A nanobody for ribosomal protein uS15

The target was the small ribosomal subunit protein uS15 of Caulobacter vibrioides.

Target sequence: MSITLERKAALIAEHARSTGDTGSAEVQVAILSERIANLTEHFKTHKKDNHSRRGLLKLVSQRRRLLDHLKKSDAARYQSLIEKLGLRR

Starting nanobody, numbered sequentially along the chain: QVQLQESGGGLVQAGGSLRLSCAASGSTSNIRAMGWYRQAPGKQRELVAVIPVGIKLYADSVKGRFTISRDNAKNTVYLQMDSLRPEDTAVYYCNAIALTRGLEYYWGQGTQVTVSS

Predicted complex (target, then binder):
């Protein structure tokens, strides 16, 4: 599931670290988390869609790699981000 | 705490151009995005263009015809509307998104744009 233009704008407004920031871990993880949540809700009622299930797994792996990298490079930013997004780890 | 004032609407023939302006006043230091929505009669309000933190985003229906820009020193956002079509007829609303503890949305009063055939 893609995200709406309104949601993309809101996530950028909330999480961007600097003007023009579309690539920071904060923005990328926020966007991935929204897409993951949307696909997770989809599968509660559409369990037959194995193609989209592979897509969900790719998004989860992508988010984990970004979070692991951020944690190693800047633990304070990592803690702030997971608290803000409600992520357990 | 943010007040938005639009200007620049009006009547124009199809193929013509208009430029909308929206000035923000009040507690403007927390503004993270400014943009434009529109609402045609009988339709839901829809996002047209927005600039979150300097990044320009457009609805597919206006790409290549509309250009959004912002003068940060004046806290003013502009929408240059070229190649106007009758289906662009709507009330256009200025929007600002401020970030405090969370996102806060502010709206202007709206300005009418009417495109005649």
């Amino acid at each position: 599931m893609s995200i709406t233009l309104e949601r993309k704008a809101a996530l950028i407004a909330e999480h961007a670290r600097s003007t023009g920031d579309t690539g920071s871990a904060e923005v990328q993880v926020a966007i991935l988390s929204e897409r993951i949540a949307n696909l997770t809700e989809h599968f509660k009622t559409h369990k037959k869609d194995n193609h989209s299930r592979r897509g969900l797994l790719k998004l989860v792996s992508q988010r984990r790699r970004l979070l692991d990298h951020l944690k190693k490079s800047d633990a304070a930013r990592y803690q702030s981000l997971i608290e803000k997004l409600g992520l357990r780890r | 705490q943010v007040q938005l004032q639009e200007s620049g609407g009006g009547l124009v023939q199809a193929g013509g151009s208009l430029r909308l302006s929206c000035a923000a006043s009040g507690s403007t230091s927390n503004i993270r995005a400014m943009g434009w929505y529109r609402q045609a009669p009988g339709k839901q309000r829809e996002l047209v263009a927005v600039i979150p933190v300097g990044i320009k985003l457009y609805a597919d229906s206006v790409k290549g015809r509309f250009t959004i820009s912002r003068d940060n020193a004046k806290n003013t956002v502009y929408l240059q509307m070229d190649s106007l079509r009758p289906e662009d007829t709507a009330v256009y609303y200025c929007n600002a998104i401020a970030l405090t503890r969370g996102l806060e949305y502010y709206w202007g009063q709206g300005t009418q744009v009417t495109v005649s055939s």

The structures and outcomes described here were predicted by a structural model and, however plausible, have not been verified by experiment.

Round 1. N30G/I55V scored above the starting design. Position 30, in CDR1, had no lasting contact with the target either way. In CDR2, the shorter valine kept isoleucine's contacts with target I12, G20 and T22 but gave up D21, while binder V53 lost target T19. These contacts did not explain the gain. The variant became the template, the design on which further replacements were made.

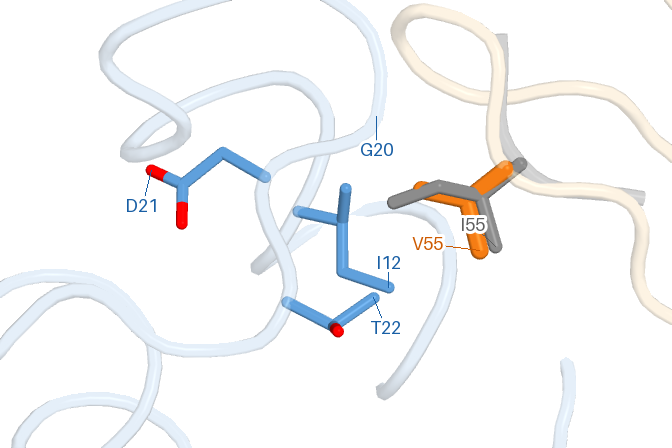
I55V beside target I12, G20, D21 and T22, with the old side chain in gray, the new one in orange and target residues in blue. Only one of the repeated predictions is pictured each time, with dashes for its possible hydrogen bonds; the text follows the consensus of the predictions, so the two can differ.

Round 2. V53S/G54L/L103I came out far behind the template in the prediction, and the model could not place it reliably. Binder V53 had rested against target A16 and made a backbone hydrogen bond with target G20, while binder G54 grazed the same loop. Leucine may have crowded this close approach, though the CDR3 replacement could also have disturbed contacts with target A10 and E14.

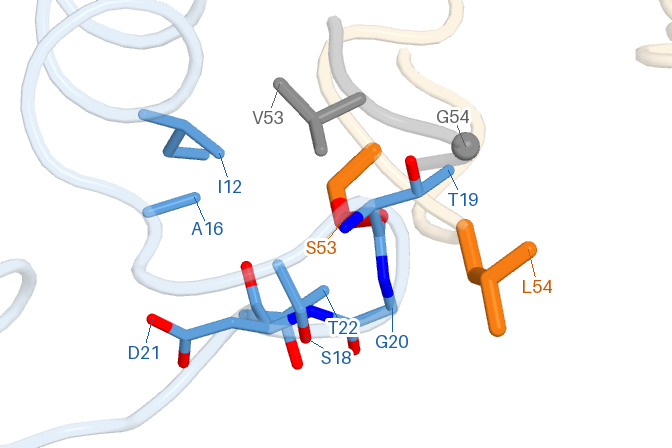
V53S/G54L with target I12, A16 and S18 through T22.

Round 3. V50T/G54F/L99Y was much less likely to bind, by the model. The phenylalanine lay along target T19 through T22, and the tyrosine kept target E14 while adding a hydrogen bond to target K84. However, the threonine only brushed target A9, binder P52 left target A13, and binder V53 and V55 both lost target G20. The new side-chain contacts apparently did not make up for a poorer fit of CDR2.

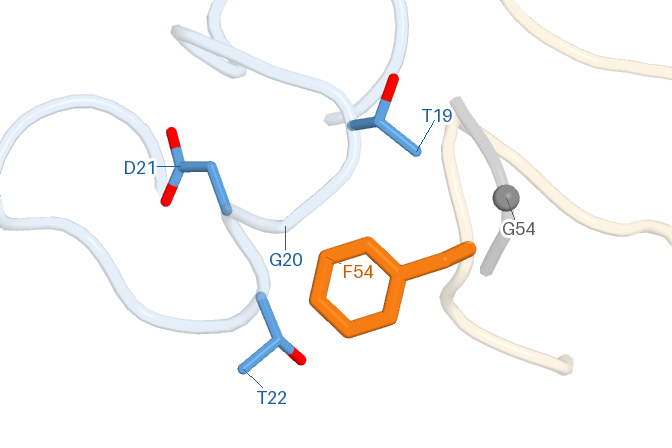
G54F with target T19, G20, D21 and T22.

Round 4. R32K/K56R/L99A scored far below the template. Lysine at 32 still touched target A13 but lacked arginine's hydrogen bonds to the backbone of target A13 and A16. Alanine at 99 no longer reached target E14, and position 56 stayed out of contact. Either loss could have mattered, and binder V53 regaining target T19 did not rescue the design.

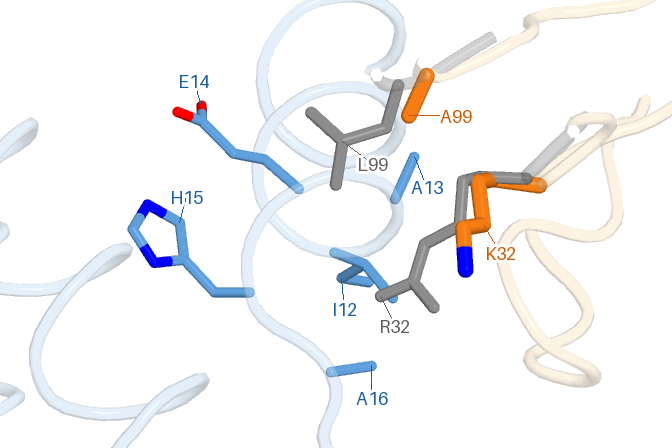
R32K/L99A with target I12 through A16.

Round 5. With V53D/G54A/L57A the prediction fell far behind, leaving no dependable pose. Binder L57 had covered target L5, K8 and A9, a helical patch that alanine was probably too short to fill. Aspartate also brought a charge to the position that had rested on target A16. The template stayed as it was.

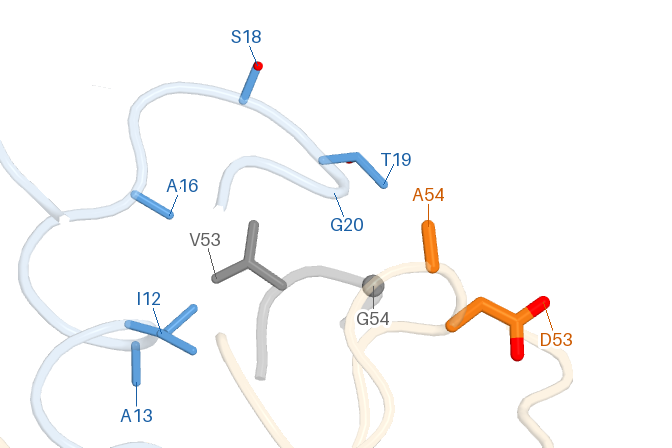
V53D/G54A, laid onto the template's pose, with target I12, A13, A16, S18, T19 and G20.

Round 6. R32K/V53G/E104K came out ahead in the prediction and became the new template. Glycine at 53 gave up valine's backbone hydrogen bond with target G20 and only skimmed the surface. Its neighbor, binder G54, now formed backbone hydrogen bonds with target T19 and D21, and binder N72 bonded to T19 as well. Removing the side chain may have let CDR2 settle differently against the target loop.

There were losses too: binder Y37 left target E6, binder V55 left target G20, and the lysine at 32 again lacked arginine's hydrogen bonds, which were evidently dispensable here. Position 104 made no lasting contact, so any effect of its charge reversal remained unexplained.

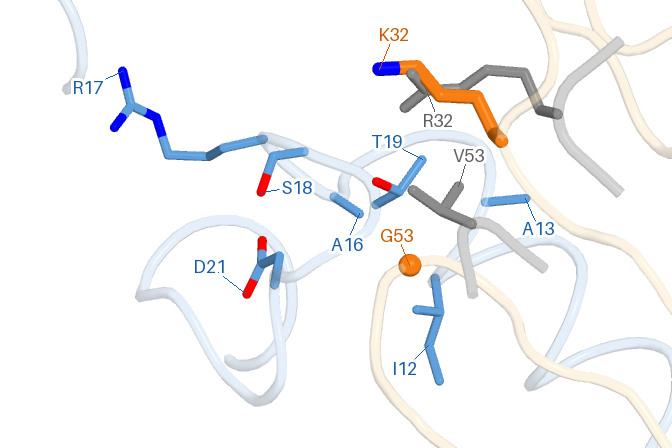
V53G/R32K with target I12, A13, A16 through T19, and D21.

Round 7. L57Y/L99Y scored well below the new template and could not be positioned with confidence. The leucines had met target L5, K8 and A9 from CDR2 and target E14 from CDR3. Broad, rigid rings may have fitted these helical surfaces less well, although the round could not show which tyrosine was responsible.

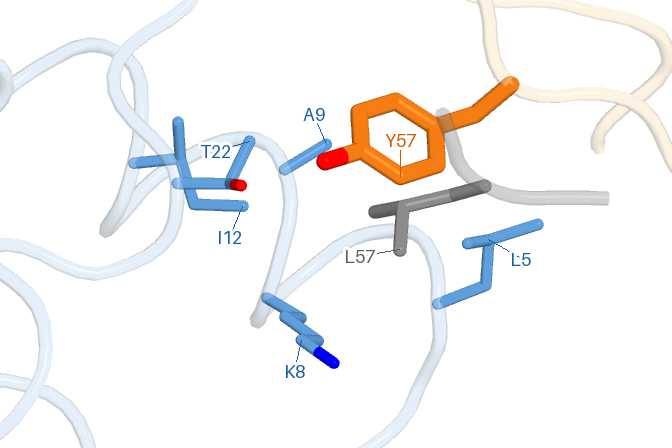
L57Y with target L5, K8, A9, I12 and T22.

Round 8. P52W/G54N/Y58V was far less likely to bind, by the model, and adopted a different pose. Proline had nestled against target A9, I12 and A13, whereas tryptophan met target E6, A9, V27, A30 and I31. Position 54 traded its bonds with target T19 and D21 for one with E6, and position 58 drifted from near target L5 to near R17. The original site probably had no room for tryptophan.

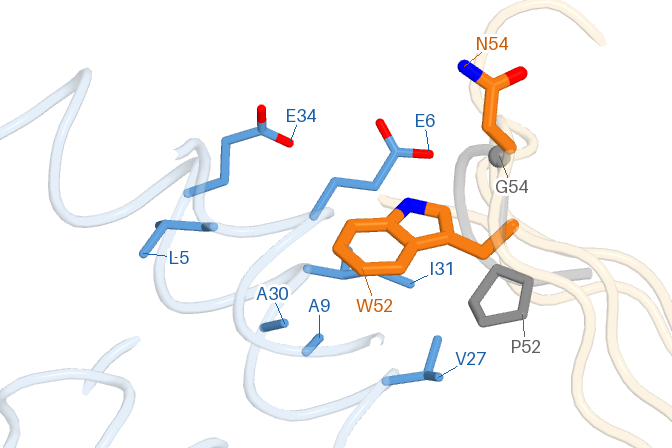
P52W/G54N, with the template laid onto the variant's pose, beside target L5, E6, A9, V27, A30, I31 and E34.

Round 9. K32R/G53F/V55I finished far behind the template in the prediction, despite several added contacts. Arginine bonded to the backbone of target A13, E14 and A16, phenylalanine lay against target A16, S18 and T19, and isoleucine reached target G20 and D21. But position 53 resumed its backbone bond with target G20, binder G54 lost its bonds with target T19 and D21, and binder P52 left target A13. The loop arrangement seemed to matter more than the extra contacts.

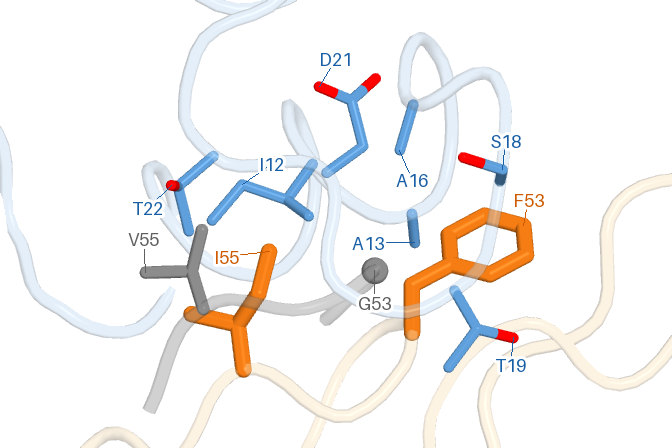
G53F/V55I with target I12, A13, A16, S18, T19, D21 and T22.

Round 10. L57F/L103T/Y105R scored much lower than the template, with no trustworthy placement. Another ring had replaced the leucine over target L5, K8 and A9. In CDR3, the smaller, polar threonine probably covered target A10, A13 and E14 less well than leucine had. Binder Y105 had only grazed target A10, so its part was hard to judge.

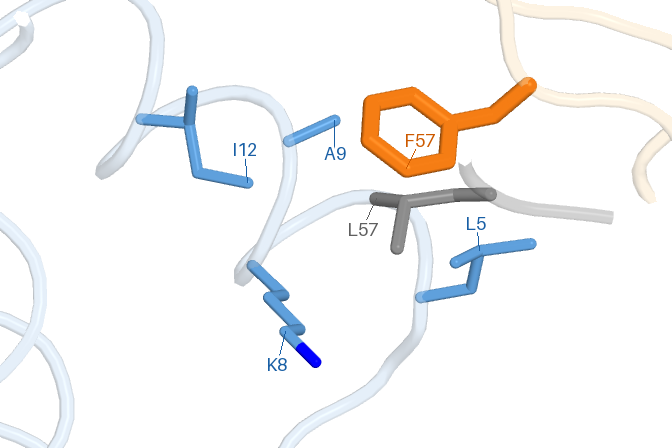
L57F with target L5, K8, A9 and I12.

Round 11. By the model, P52A/V55L/Y105L was much less likely to bind, and its pose was uncertain. Alanine offered target A9, I12 and A13 less surface than proline and may have loosened CDR2. Leucine at 55 branched farther from the backbone than valine, perhaps altering the fit against target I12 and T22.

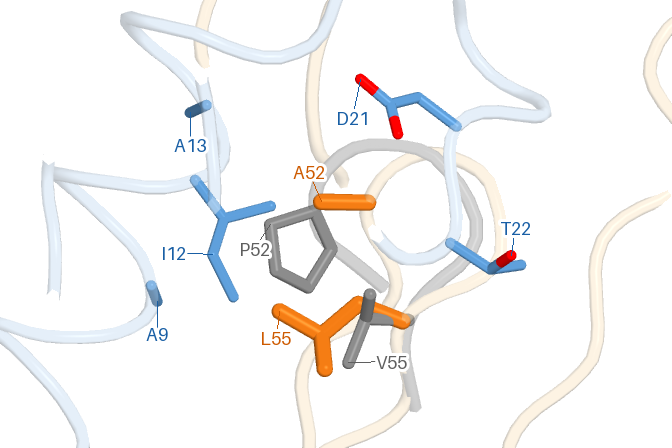
P52A/V55L, laid onto the template's pose, with target A9, I12, A13, D21 and T22.

Round 12. G53R/L103P came out a long way behind in the prediction. Arginine touched target A13 and A16 and bonded to the A13 backbone. As in round 9, position 53 took up the backbone bond with target G20, and binder G54 let go of target T19 and D21. Proline kept none of leucine's contacts with target A10, A13 and E14, and binder L57 lost target K8. Regained contacts at binder Y37, V50 and V55 did not compensate.

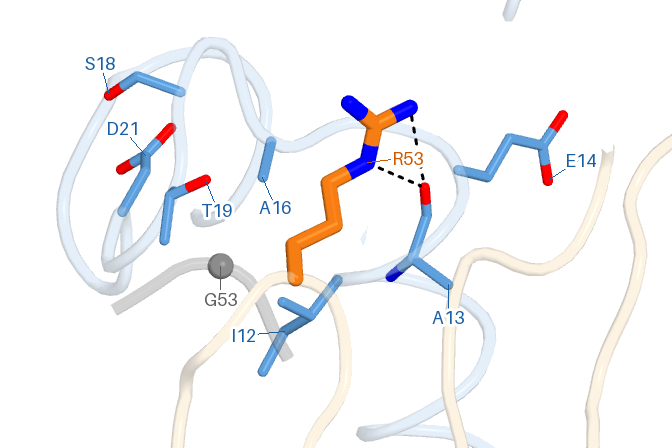
G53R with target I12, A13, E14, A16, S18, T19 and D21.

Round 13. G53D/L99P/Y105W scored far below the template, and the model found no convincing complex. Aspartate added bulk and negative charge where glycine had lain near target D21. Proline may have bent CDR3 away from target E14, but without a reliable structure both explanations were conjecture.

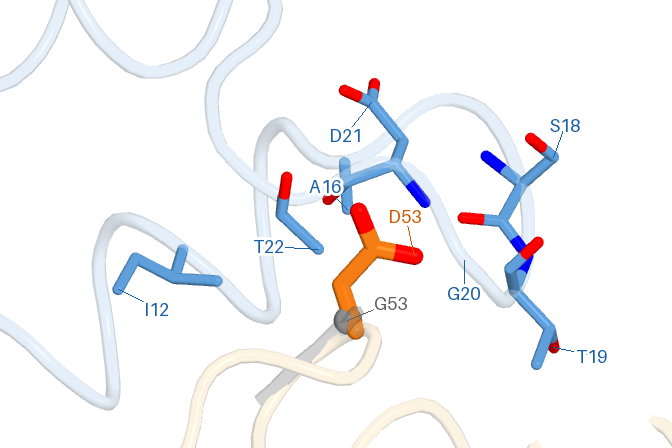
G53D with target I12, A16 and S18 through T22.

Round 14. V55I/L103I was far less likely to bind, by the model, conservative as both replacements were. Isoleucine at 103 kept target E14 but lost A10 and A13, suggesting that leucine's shape suited those small helix residues. Position 55 exchanged target I12 for G20, and binder L57 lost target K8. The bonds from binder G54 to target T19 and D21 also gave way to the one between binder G53 and target G20, so glycine at 53 did not by itself secure the arrangement from round 6.

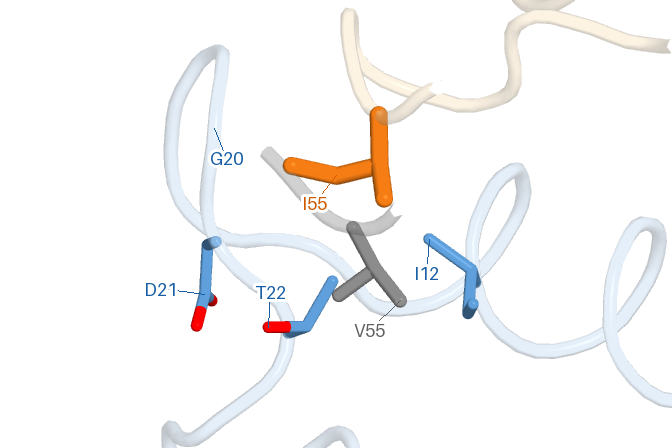
V55I with target I12, G20, D21 and T22.

Round 15. G53K/I97F/L103V fell far behind in the prediction and had no credible pose. Lysine put a long side chain into the tight approach to the target loop. In CDR3, binder I97 and L103 had both touched target A13, and enlarging one while shortening the other may have spoiled their shared fit.

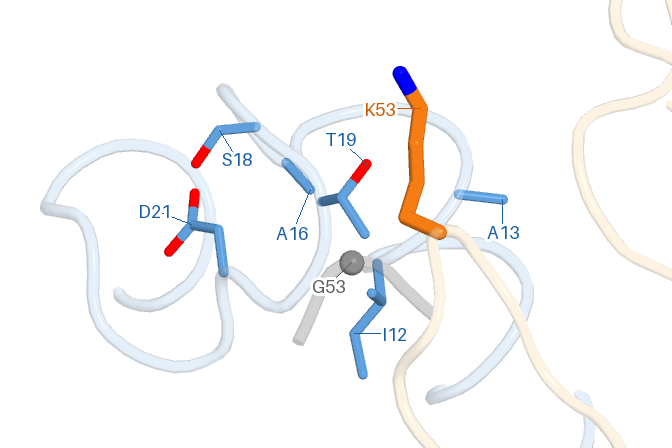
G53K with target I12, A13, A16, S18, T19 and D21.

Round 16. G53D/G54A/Y105P scored much lower than the template, again without a reliable placement. It removed both CDR2 glycines facing the target loop. Glycine allows backbone angles that other residues resist, which the bonds to target T19 and D21 may have required. The proline could also have distorted CDR3.

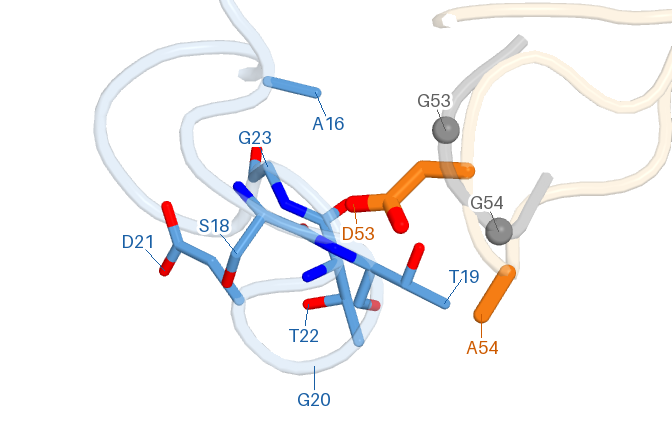
G53D/G54A with target A16 and S18 through G23.

Round 17. The model judged L57F/L99F much less likely to bind and could not settle on a pose. Both leucines had been changed to tyrosine in round 7, with the same result. This suggested that the hydroxyl groups were not the whole problem, and that a ring was unwelcome against target L5, K8 and A9, against target E14, or at both sites.

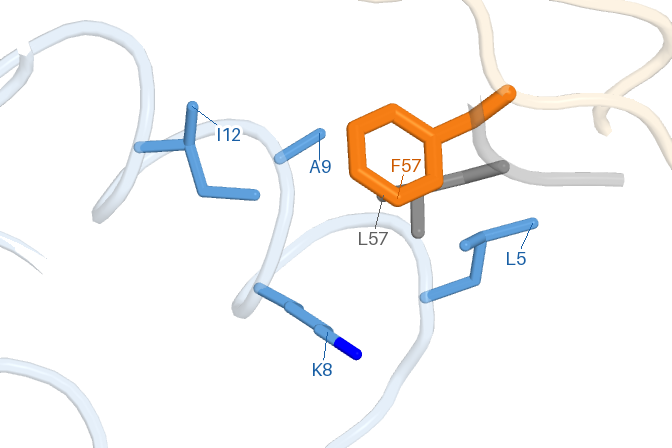
L57F with target L5, K8, A9 and I12.

Round 18. V50A/V55I/K56I scored above the template and took its place. Alanine gave up valine's faint contact with target A9, isoleucine at 55 held target I12 and T22, and position 56 remained out of contact. The gains lay elsewhere: binder Y37 returned to target E6, the backbone of binder L47 bonded to that same glutamate, and binder L57 reached target I12. Binder N72 lost its bond to target T19.

The smaller residue at 50 may have let the helix sit closer to the framework, though no replacement was isolated. V55I had appeared in two losing variants, so isoleucine there was evidently acceptable in the right company.

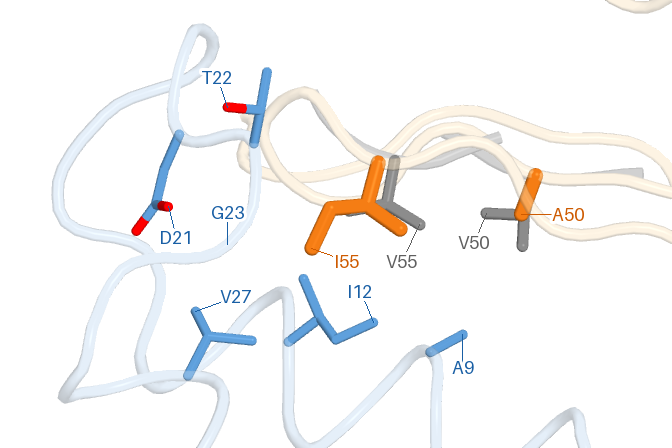
V55I/V50A with target A9, I12, D21, T22, G23 and V27.

Round 19. G53T/I55Y/L57K came out far behind that template in the prediction, with no well-supported pose. Threonine added a side chain beside the target loop, and tyrosine enlarged the residue facing target I12 and T22. Lysine put a positive charge against the largely nonpolar patch of target L5, A9 and I12, next to target K8, which probably suited it poorly.

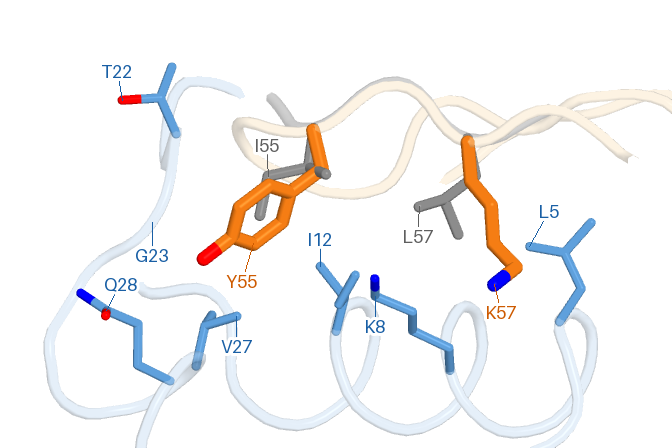
L57K/I55Y, laid onto the template's pose, with target L5, K8, I12, T22, G23, V27 and Q28.

The best design was the one from round 18, which scored far above the start and had a confidently predicted interface. It carried N30G/R32K/V50A/V53G/K56I/E104K, with position 55 back at its original isoleucine.

Final sequence: QVQLQESGGGLVQAGGSLRLSCAASGSTSGIKAMGWYRQAPGKQRELVAAIPGGIILYADSVKGRFTISRDNAKNTVYLQMDSLRPEDTAVYYCNAIALTRGLKYYWGQGTQVTVSS

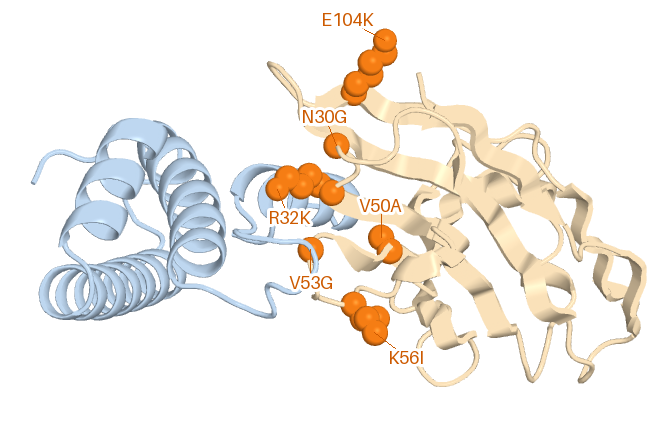
The whole final complex, with the target in pale blue, the binder in pale orange and side chains that differ from the start as orange spheres.

For this target, the predictions favored compact, nonpolar side chains along the helix from L5 to E14. Binder L57 covered target L5, K8, A9 and I12, binder P52 met target A9 and I12, and binder I55 spanned target I12 and T22, where valine also served. In CDR3, I97, L99 and L103 together covered target A10, A13 and E14. Binder K32 added a contact with target A13, and framework residues Y37 and L47 held target E6.

At the target's following loop, the predictions favored backbone contact. Glycines at binder positions 53 and 54 accompanied hydrogen bonds from G54 to target T19 and D21, and binder R70 also bonded to the T19 backbone.

The predictions argued against giving position 54 a side chain, putting bulk or charge at 53, introducing aromatic rings at 52 through 55, 57, 97 or 99, and replacing the leucines at 57, 99 and 103, even conservatively at 103. Because every round changed several residues, these preferences were inferred from combinations. Extra contacts did not help when they came at the expense of CDR2's fit against the target loop.